# Mutating an antibody Fv against a PadR family regulator

The target is a DNA-binding PadR family transcriptional regulator from Sphingobacteriaceae.

Target sequence: MIAISKDLIAASSIPIILSTLIQGESYGYEIIKKIKEVTNERLLYSDGTLYPVLRKLEDKELIISEWRIADNDKRRRYYQITAKGLEYLKAERLSWQFMNELLNTLWTPLSHT

Starting heavy (HC) and light (LC) variable domains, each numbered sequentially: VH: DVQLQESGPSLVKPSQTLSLTCSVTGDSVKYYIWSWIRKFPGNRLEYMGYVLGEGTAKYNPSLKSRISITRDTSKNQYYLDLNSVTTEDTATYYCANLTQGYWGQGTLVTVSA VL: DIVLTQSPATLSVTPGNSVSLSCRASQSIEDRLHWYQQKSHESPRLLIKFADELMSGIPSRFSGSGSGTDFTLSINSVETEDFGMYFCQQLYERPWTFGGGTKLEIK

Predicted complex (target, then binder):
């Protein structure tokens, strides 16, 4: 069982949260739930962690948000990735791929475990 | 740096269509959320709507059937069309990106017979 | 629509004194409130994002506070360049709306 350090969580929050929006719009609770499921509960975002990142993404115009009205007057704030956000995420993927390749090169004796 | 400049007629007759152009320099129109705002005599500001770089637009419901906001990425411009104007549409019109704080200089449009 | 009520409508102040401008929302808008300054014959200038985040290039004598429905723009030691109109804007729910403004003028 591998714990993820706070520094790695902080460094990866933007690309992780943006990536949850590639397939369509979503809302905060659903974003947290999706990340929890994909990581088998190894990465748990609180509201105190998620919403500051979402605000930063909106401020950079990488996402936009809008209230949706569900049946019985239930309202949720939905977030969707913008064209600028998709371009940003493409660049982030290349950066993370480079870093992974670099580390794998340096870890060669360790990477098979 | 990003700069915005409005252009179009300063006088429009009632029942006609008010058409304005916002020219953007310093970055691509596809990277931001582009808004139109107007300021009435008496200093009241009204948010009119926006267009995304990929062409999706959302409008203030008070203008819903009269307004169209579009963009042309090849010219790096976006546009306001306001149909069926009346003297109540007399205002200074601004193009803007509200999140980044970019505003045009404003253009006064008077609607009168 | 979310109504933003700014008070006072006009605020007269001697340069060097400090002031506070109020913006009250008709419902909670969390912290999704921006503050603008507009001087005569100029475009609006964004001062503060999200209630309390000062924009780059804005003097530190400006600050914002509040959340929910009650918001305050504070100017410590007002300078002559600060006179003009101040508007709040909510970005909580479309259509985005502006307050009616506060005129800051020399006493």
């Amino acid at each position: 069982m591998i714990a993820i350090s706070k520094d790695l969580i902080a460094a990866s929050s933007i690309p992780i949260i943006l990536s949850t929006l590639i397939q369509g719009e979503s809302y905060g609770y659903e974003i947290i739930k999706k990340i929890k499921e994909v990581t088998n509960e190894r990465l748990l975002y609180s509201d105190g962690t998620l919403y500051p990142v979402l605000r930063k993404l909106e401020d950079k115009e990488l996402i936009i948000s809008e209230w949706r009205i569900a049946d019985n007057d239930k309202r949720r704030r939905y977030y969707q990735i913008t064209a600028k956000g998709l371009e940003y995420l493409k660049a982030e993927r290349l950066s993370w791929q480079f870093m992974n390749e670099l580390l794998n090169t340096l870890w060669t004796p360790l990477s098979h475990t | 740096d990003v700069q915005l400049q409005e252009s179009g007629p300063s006088l429009v007759k009632p029942s006609q269509t008010l058409s304005l152009t916002c020219s953007v320099t310093g970055d691509s129109v596809k990277y931001y959320i582009w808004s139109w705002i107007r300021k009435f005599p008496g200093n009241r500001l009204e948010y009119m709507g926006y267009v995304l770089g990929e062409g999706t637009a959302k409008y203030n419901p008070s203008l819903k059937s009269r307004i169209s906001i579009t963009r042309d990425t090849s010219k790096n411009q976006y546009y306001l069309d306001l149909n069926s104007v009346t003297t109540e549409d007399t205002a200074t019109y601004y193009c803007a990106n509200l999140t980044q704080g970019y505003w045009g200089q404003g253009t006064l449009v008077t609607v009168s017979a | 629509d979310i109504v933003l009520t700014q008070s006072p409508a006009t605020l007269s102040v001697t340069p060097g004194n400090s002031v506070s401008l109020s913006c009250r929302a008709s419902q909670s808008i969390e912290d999704r409130l921006h503050w603008y300054q507009q001087k005569s014959h100029e475009s609006p200038r964004l001062l503060i994002k999200f209630a309390d985040e000062l924009m780059s290039g804005i003097p530190s004598r400006f600050s914002g506070s509040g959340s929910g429905t009650d918001f305050t723009l504070s100017i410590n030691s007002v300078e002559t360049e600060d006179f003009g109109m101040y508007f709040c804007q909510q970005l909580y729910e479309r259509p985005w709306t502006f307050g009616g403004g506060t005129k800051l003028e020399i006493k």

All structures and binding effects described here are computed, not measured.

## 1. HC p.Thr99Ser and LC p.Asp31Glu

HC Thr99, in CDR-H3, packs against target Asp59 and Glu61 and hydrogen-bonds to the latter. LC Asp31, in CDR-L1, forms a salt bridge with target Arg55. Together, the mutations are expected to enhance affinity, and this mutant becomes the working design.

HC Ser99 keeps only the Glu61 contacts, while LC Glu31 keeps the bridge. Hydroxyl and charge both survive, so the gain may reflect better geometry.

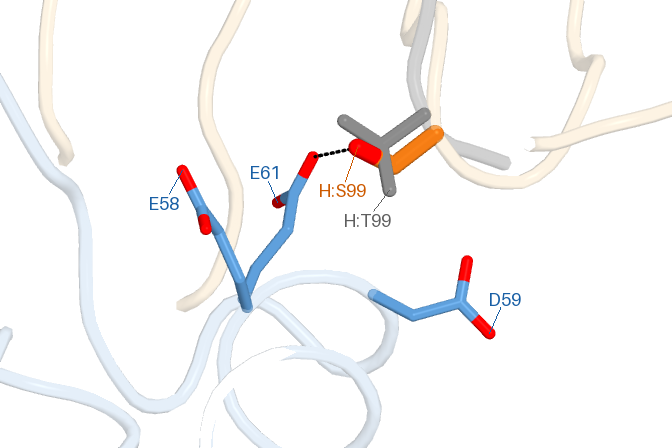
HC p.Thr99Ser near target Glu58, Asp59 and Glu61, with the old side chain gray, the new one orange and target residues blue. Here and below, any dashes link polar atoms that lie close in one sampled model; some don't hold up in repeat predictions, and the text doesn't count them.

## 2. HC p.Leu52Phe and LC p.Phe50Met

HC Leu52 grazes target Ile64, and LC Phe50, in CDR-L2, lies against target Arg55 and Asp59. The pair is expected to reduce affinity sharply.

No reliable binding geometry emerges. Flexible methionine may replace a flat ring poorly, or the larger HC residue may crowd its surroundings.

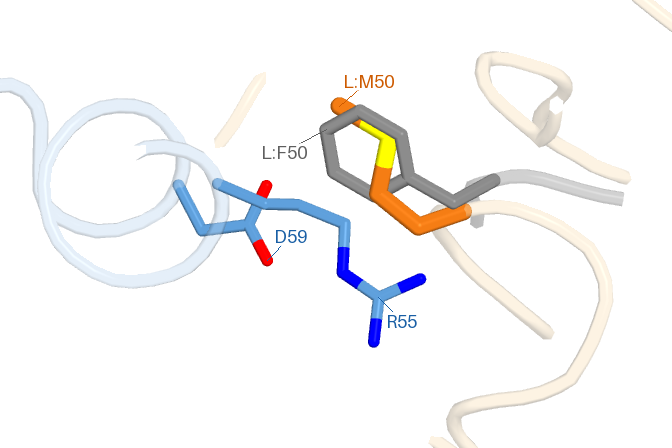
LC p.Phe50Met beside target Arg55 and Asp59.

## 3. LC p.Glu53Tyr and LC p.Glu93Ile

LC Glu53 pairs with target Arg55. LC Glu93, in CDR-L3, bridges to target Arg75 and rests on Trp67. A large reduction in affinity is expected.

The model cannot settle on a complex, plausibly because two arginines lose acidic partners.

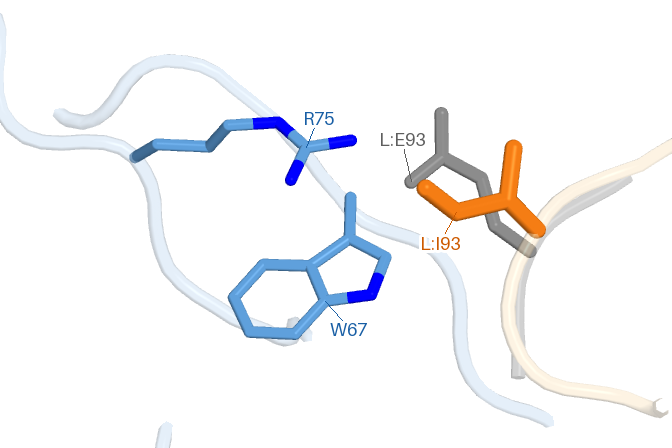
LC p.Glu93Ile near target Trp67 and Arg75, overlaid on the working design's pose.

## 4. LC p.Arg32Glu and LC p.Arg94Gly

LC Arg32 bridges to target Glu58 and packs on Arg77 despite their shared charge. LC Arg94 packs and pairs with target Glu66. This mutant is expected to reduce affinity greatly.

Its placement is uncertain. Charge reversal probably repels target Glu58, while glycine offers Glu66 no side chain.

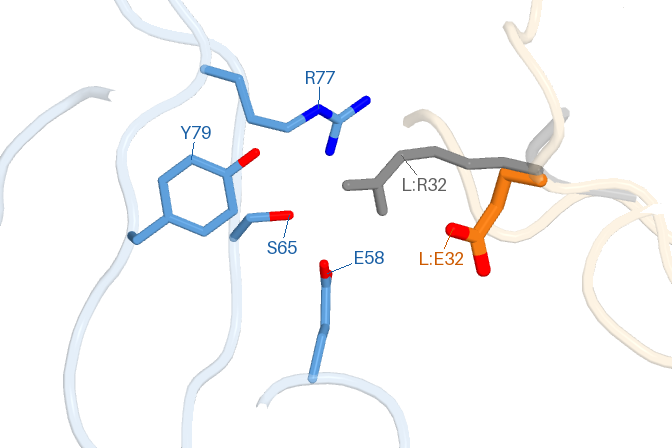
LC p.Arg32Glu among target Glu58, Ser65, Arg77 and Tyr79, overlaid on the working design's pose.

## 5. HC p.Ser99Arg and LC p.Glu93Ile

HC Ser99 hydrogen-bonds to target Glu61, and LC Glu93 contacts target Trp67 and Arg75. Expected affinity falls steeply.

New contacts cannot be assigned. Arginine complements nearby acids but may be too large, and losing LC Glu93 could itself explain the drop.

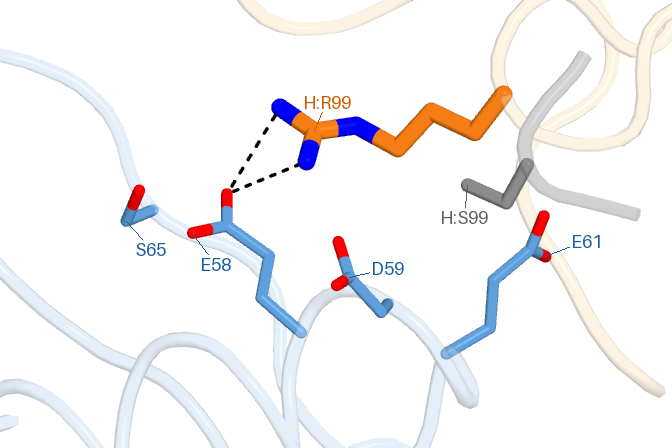
HC p.Ser99Arg near target Glu58, Asp59, Glu61 and Ser65.

## 6. HC p.Tyr32Lys and LC p.Tyr92Leu

HC Tyr32 only brushes target Glu61 and Lys84. LC Tyr92 packs on target Trp67 and makes backbone hydrogen bonds to Trp67 and Arg77. The mutations are expected to reduce affinity substantially.

Docking becomes unreliable. Leucine may fit the tryptophan poorly, or the new lysine may repel target Lys84.

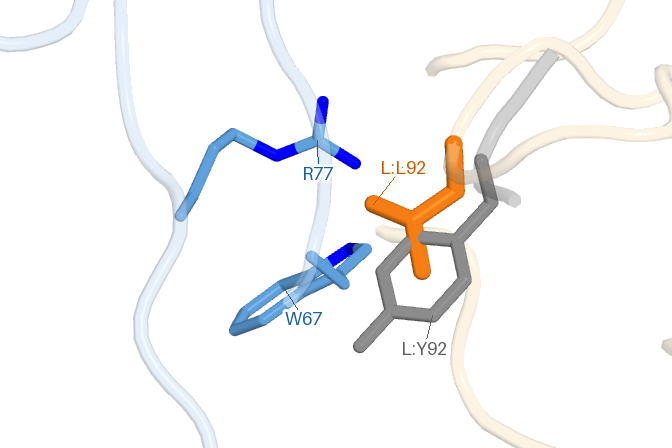
LC p.Tyr92Leu beside target Trp67 and Arg77.

## 7. HC p.Tyr32Phe and LC p.Tyr92Leu

HC Tyr32, at the fringe of target Glu61 and Lys84, now loses only its hydroxyl, while LC Tyr92, against target Trp67, again becomes leucine. Affinity is expected to drop heavily.

No dependable complex results. With so mild an HC change, suspicion falls on the shared LC mutation, though it is never tested alone.

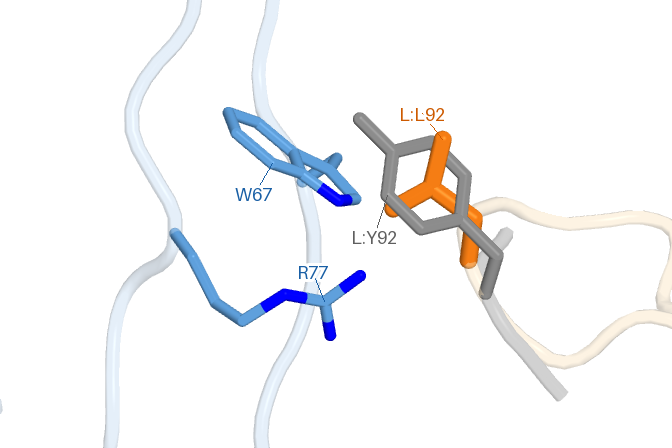
LC p.Tyr92Leu in this mutant, with target Trp67 and Arg77.

## 8. HC p.Val29Ile and HC p.Gln100Phe

HC Val29, in CDR-H1, has no persistent target contact. HC Gln100 hydrogen-bonds to the backbone of target Asp59. These changes are expected to enhance affinity, and both enter the working design.

HC Phe100 trades that bond for packing on target Lys60 and Glu61, whose side chains have nonpolar stems suited to a ring. HC Tyr31 gains contact with target Ala83, and HC Tyr32 settles against target Glu61 and Lys84. Added packing probably helps, although HC Ile29, still without steady contact, could contribute by shaping its loop.

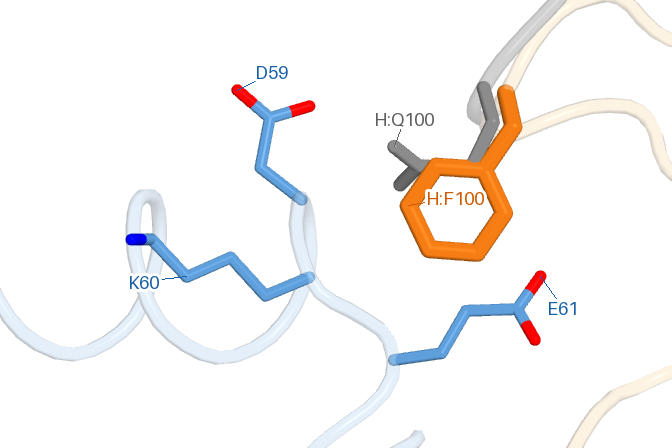
HC p.Gln100Phe beside target Asp59, Lys60 and Glu61.

## 9. HC p.Tyr32Asp and LC p.Tyr92Val

HC Tyr32 now packs on target Glu61 and Lys84, and LC Tyr92 still meets target Trp67 and Arg77. Replacing both is expected to reduce affinity markedly.

The binding mode is unresolved. Two rings disappear, and aspartate may repel target Glu61.

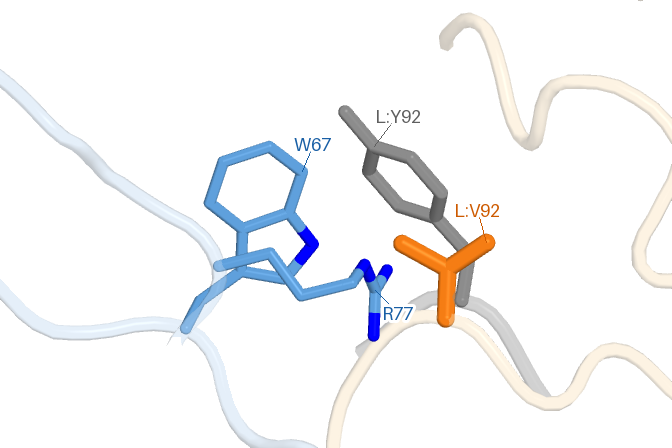
LC p.Tyr92Val near target Trp67 and Arg77, overlaid on the working design's pose.

## 10. LC p.Lys49Tyr and LC p.Phe50Arg

Framework residue LC Lys49 bridges to target Asp59, while LC Phe50 covers target Arg55 and Asp59. The expected result is a major reduction in affinity.

No trustworthy arrangement is found. Moving the positive charge along by one residue may sacrifice the bridge and repel target Arg55.

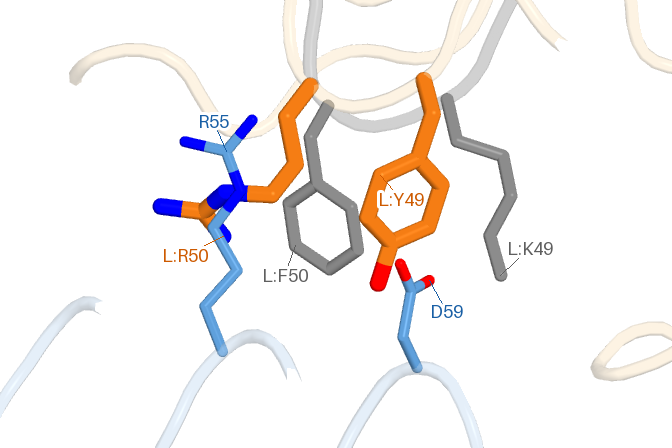
LC p.Lys49Tyr and LC p.Phe50Arg near target Arg55 and Asp59, overlaid on the working design's pose.

## 11. HC p.Ser99Ala and LC p.Arg32Lys

HC Ser99 hydrogen-bonds to target Glu61, and LC Arg32 contacts target Glu58 and Arg77. These conservative swaps are expected to reduce affinity sharply.

The Fv has no clear placement. Alanine lacks the hydroxyl, and lysine keeps the charge but lacks arginine's flat guanidinium group. Either loss could matter.

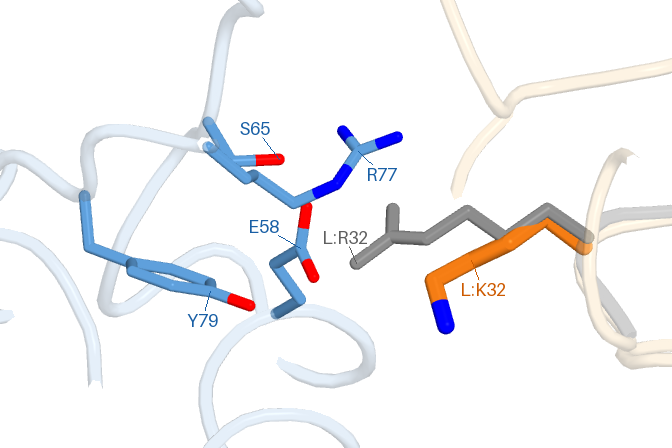
LC p.Arg32Lys among target Glu58, Ser65, Arg77 and Tyr79, overlaid on the working design's pose.

## 12. HC p.Phe100Tyr and LC p.Glu53Pro

HC Phe100 rests on target Lys60 and Glu61. LC Glu53 bridges to target Arg55 but lies near the like-charged Asp59. Much lower affinity is expected.

The contacts are indeterminate. Proline removes the bridge and may distort CDR-L2, so the added hydroxyl cannot be judged separately.

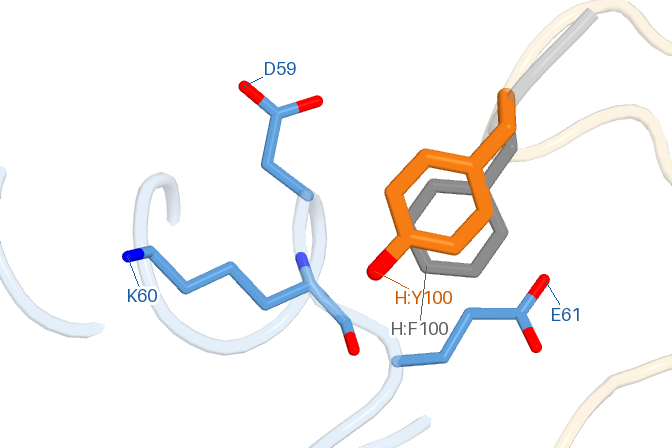
HC p.Phe100Tyr near target Asp59, Lys60 and Glu61, overlaid on the working design's pose.

## 13. HC p.Ser99Leu and LC p.Glu30Tyr

HC Ser99 engages target Glu61, whereas LC Glu30 makes no lasting target contact. This combination is expected to reduce affinity greatly.

The model finds no convincing fit. Arginine, alanine and leucine at HC 99 have all accompanied large predicted losses, suggesting a preference for a small hydroxyl side chain.

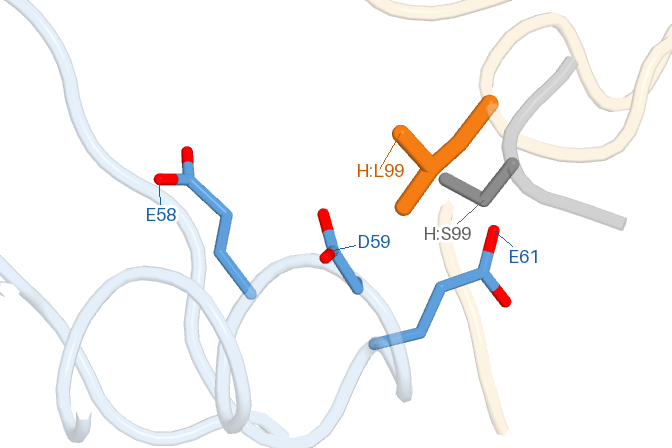
HC p.Ser99Leu near target Glu58, Asp59 and Glu61.

## 14. HC p.Tyr31Leu and LC p.Trp96Phe

HC Tyr31 packs on target Ala83, Lys84 and Glu87, all in a helix. LC Trp96 has no steady contact with the target. Enhanced affinity is expected, and the working design takes both mutations.

HC Leu31 retains only target Lys84, and LC Phe96 remains out of steady contact. HC Tyr50 gains packing on target Ile64, HC Tyr32 loosens, and HC Lys58 approaches the like-charged target Arg68. LC Arg94 exchanges its bridge to target Glu66 for a hydrogen bond to the backbone of target Ser65. The Fv may reseat slightly, but these mixed changes do not clearly explain the gain.

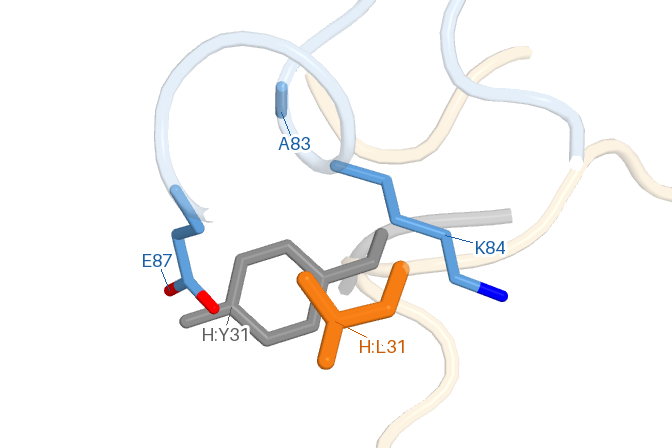
HC p.Tyr31Leu beside target Ala83, Lys84 and Glu87.

## 15. LC p.Glu31Leu and LC p.Glu53Asn

Both LC glutamates form salt bridges with target Arg55. Neutralizing them is expected to reduce affinity severely.

The complex is poorly defined, probably because that arginine loses both partners. Relieving repulsion between LC Glu53 and target Asp59 apparently does not compensate.

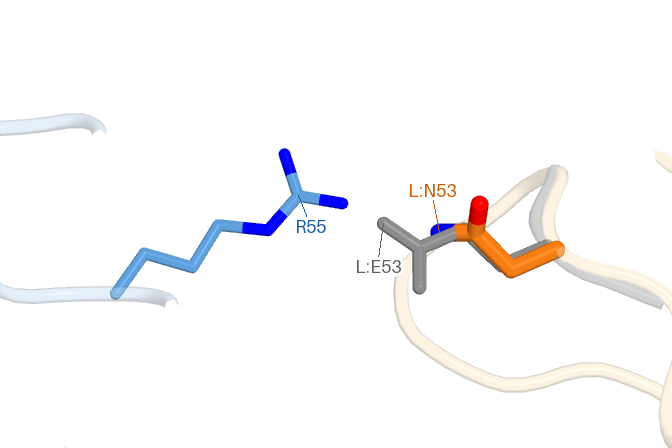
LC p.Glu53Asn near target Arg55, overlaid on the working design's pose.

## 16. LC p.Tyr92Ser and LC p.Glu93Ala

Both original residues pack on target Trp67; LC Tyr92 also bonds to it and to target Arg77, and LC Glu93 to target Arg75. Expected affinity declines steeply.

LC Ser92 hydrogen-bonds to target Arg77 through both backbone and side chain, but neither new residue holds Trp67, and the Arg75 bridge is gone. LC Arg94 regains its bridge to target Glu66, while LC Glu31 loses its bridge and HC Tyr50 its packing. The new polar contacts seem insufficient to offset these losses.

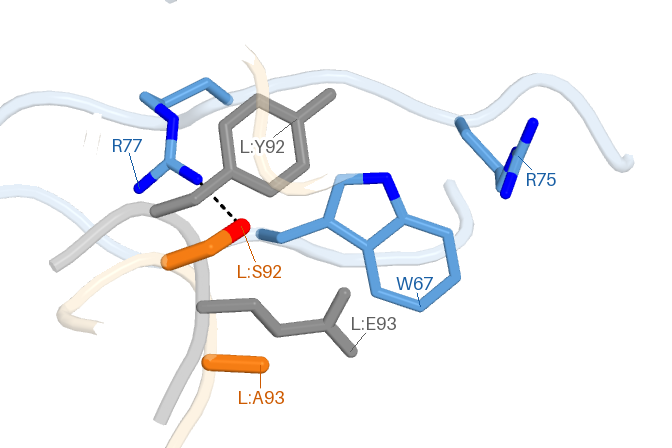
LC p.Tyr92Ser and LC p.Glu93Ala beside target Trp67, Arg75 and Arg77.

## 17. HC p.Tyr32Leu and LC p.Glu93Pro

HC Tyr32 lightly touches target Glu61 and Lys84, and LC Glu93 engages target Trp67 and Arg75. The mutant is expected to reduce affinity substantially.

Its orientation remains uncertain. Losing the glutamate is a likely cause, as every replacement there accompanies a large predicted drop.

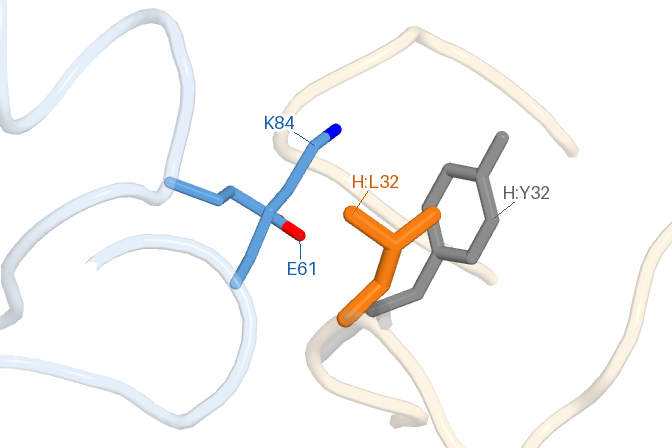
HC p.Tyr32Leu near target Glu61 and Lys84, overlaid on the working design's pose.

## What this target wants from a binder

The best design is mutant 14, carrying HC p.Val29Ile, p.Tyr31Leu, p.Thr99Ser and p.Gln100Phe with LC p.Asp31Glu and p.Trp96Phe. It is expected to enhance affinity greatly over the start, with a moderately confident modelled interface.

Final sequences: VH: DVQLQESGPSLVKPSQTLSLTCSVTGDSIKLYIWSWIRKFPGNRLEYMGYVLGEGTAKYNPSLKSRISITRDTSKNQYYLDLNSVTTEDTATYYCANLSFGYWGQGTLVTVSA VL: DIVLTQSPATLSVTPGNSVSLSCRASQSIEERLHWYQQKSHESPRLLIKFADELMSGIPSRFSGSGSGTDFTLSINSVETEDFGMYFCQQLYERPFTFGGGTKLEIK

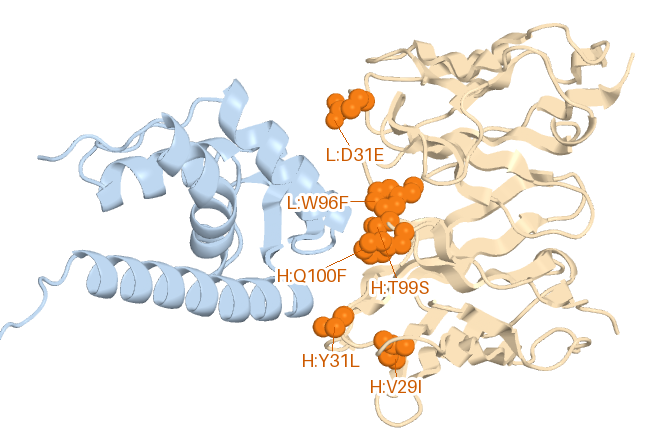
The final complex, with the target pale blue, the binder pale orange and side chains that differ from the start as orange spheres.

Because mutations came in pairs, individual preferences remain inferences. The predictions favor surrounding target Glu61 with hydrogen bonds from the HC Ile33 backbone, HC Asn97 and a small hydroxyl residue at HC 99, with phenylalanine packing alongside at HC 100. They also favor rings at LC 50, against target Arg55 and Asp59, and at LC 92, against target Trp67. Leucine suffices at HC 31.

The favored charges complement the target locally. Glutamates at LC 31 and 53 meet target Arg55, and LC Glu93 meets target Arg75. LC Arg32, LC Lys49 and HC Lys58 meet target Glu58, Asp59 and Glu66, respectively.

The predictions argue against neutralizing or reversing the LC's bridging charges, putting bulk at HC 99, or removing the side chains that pack on target Trp67.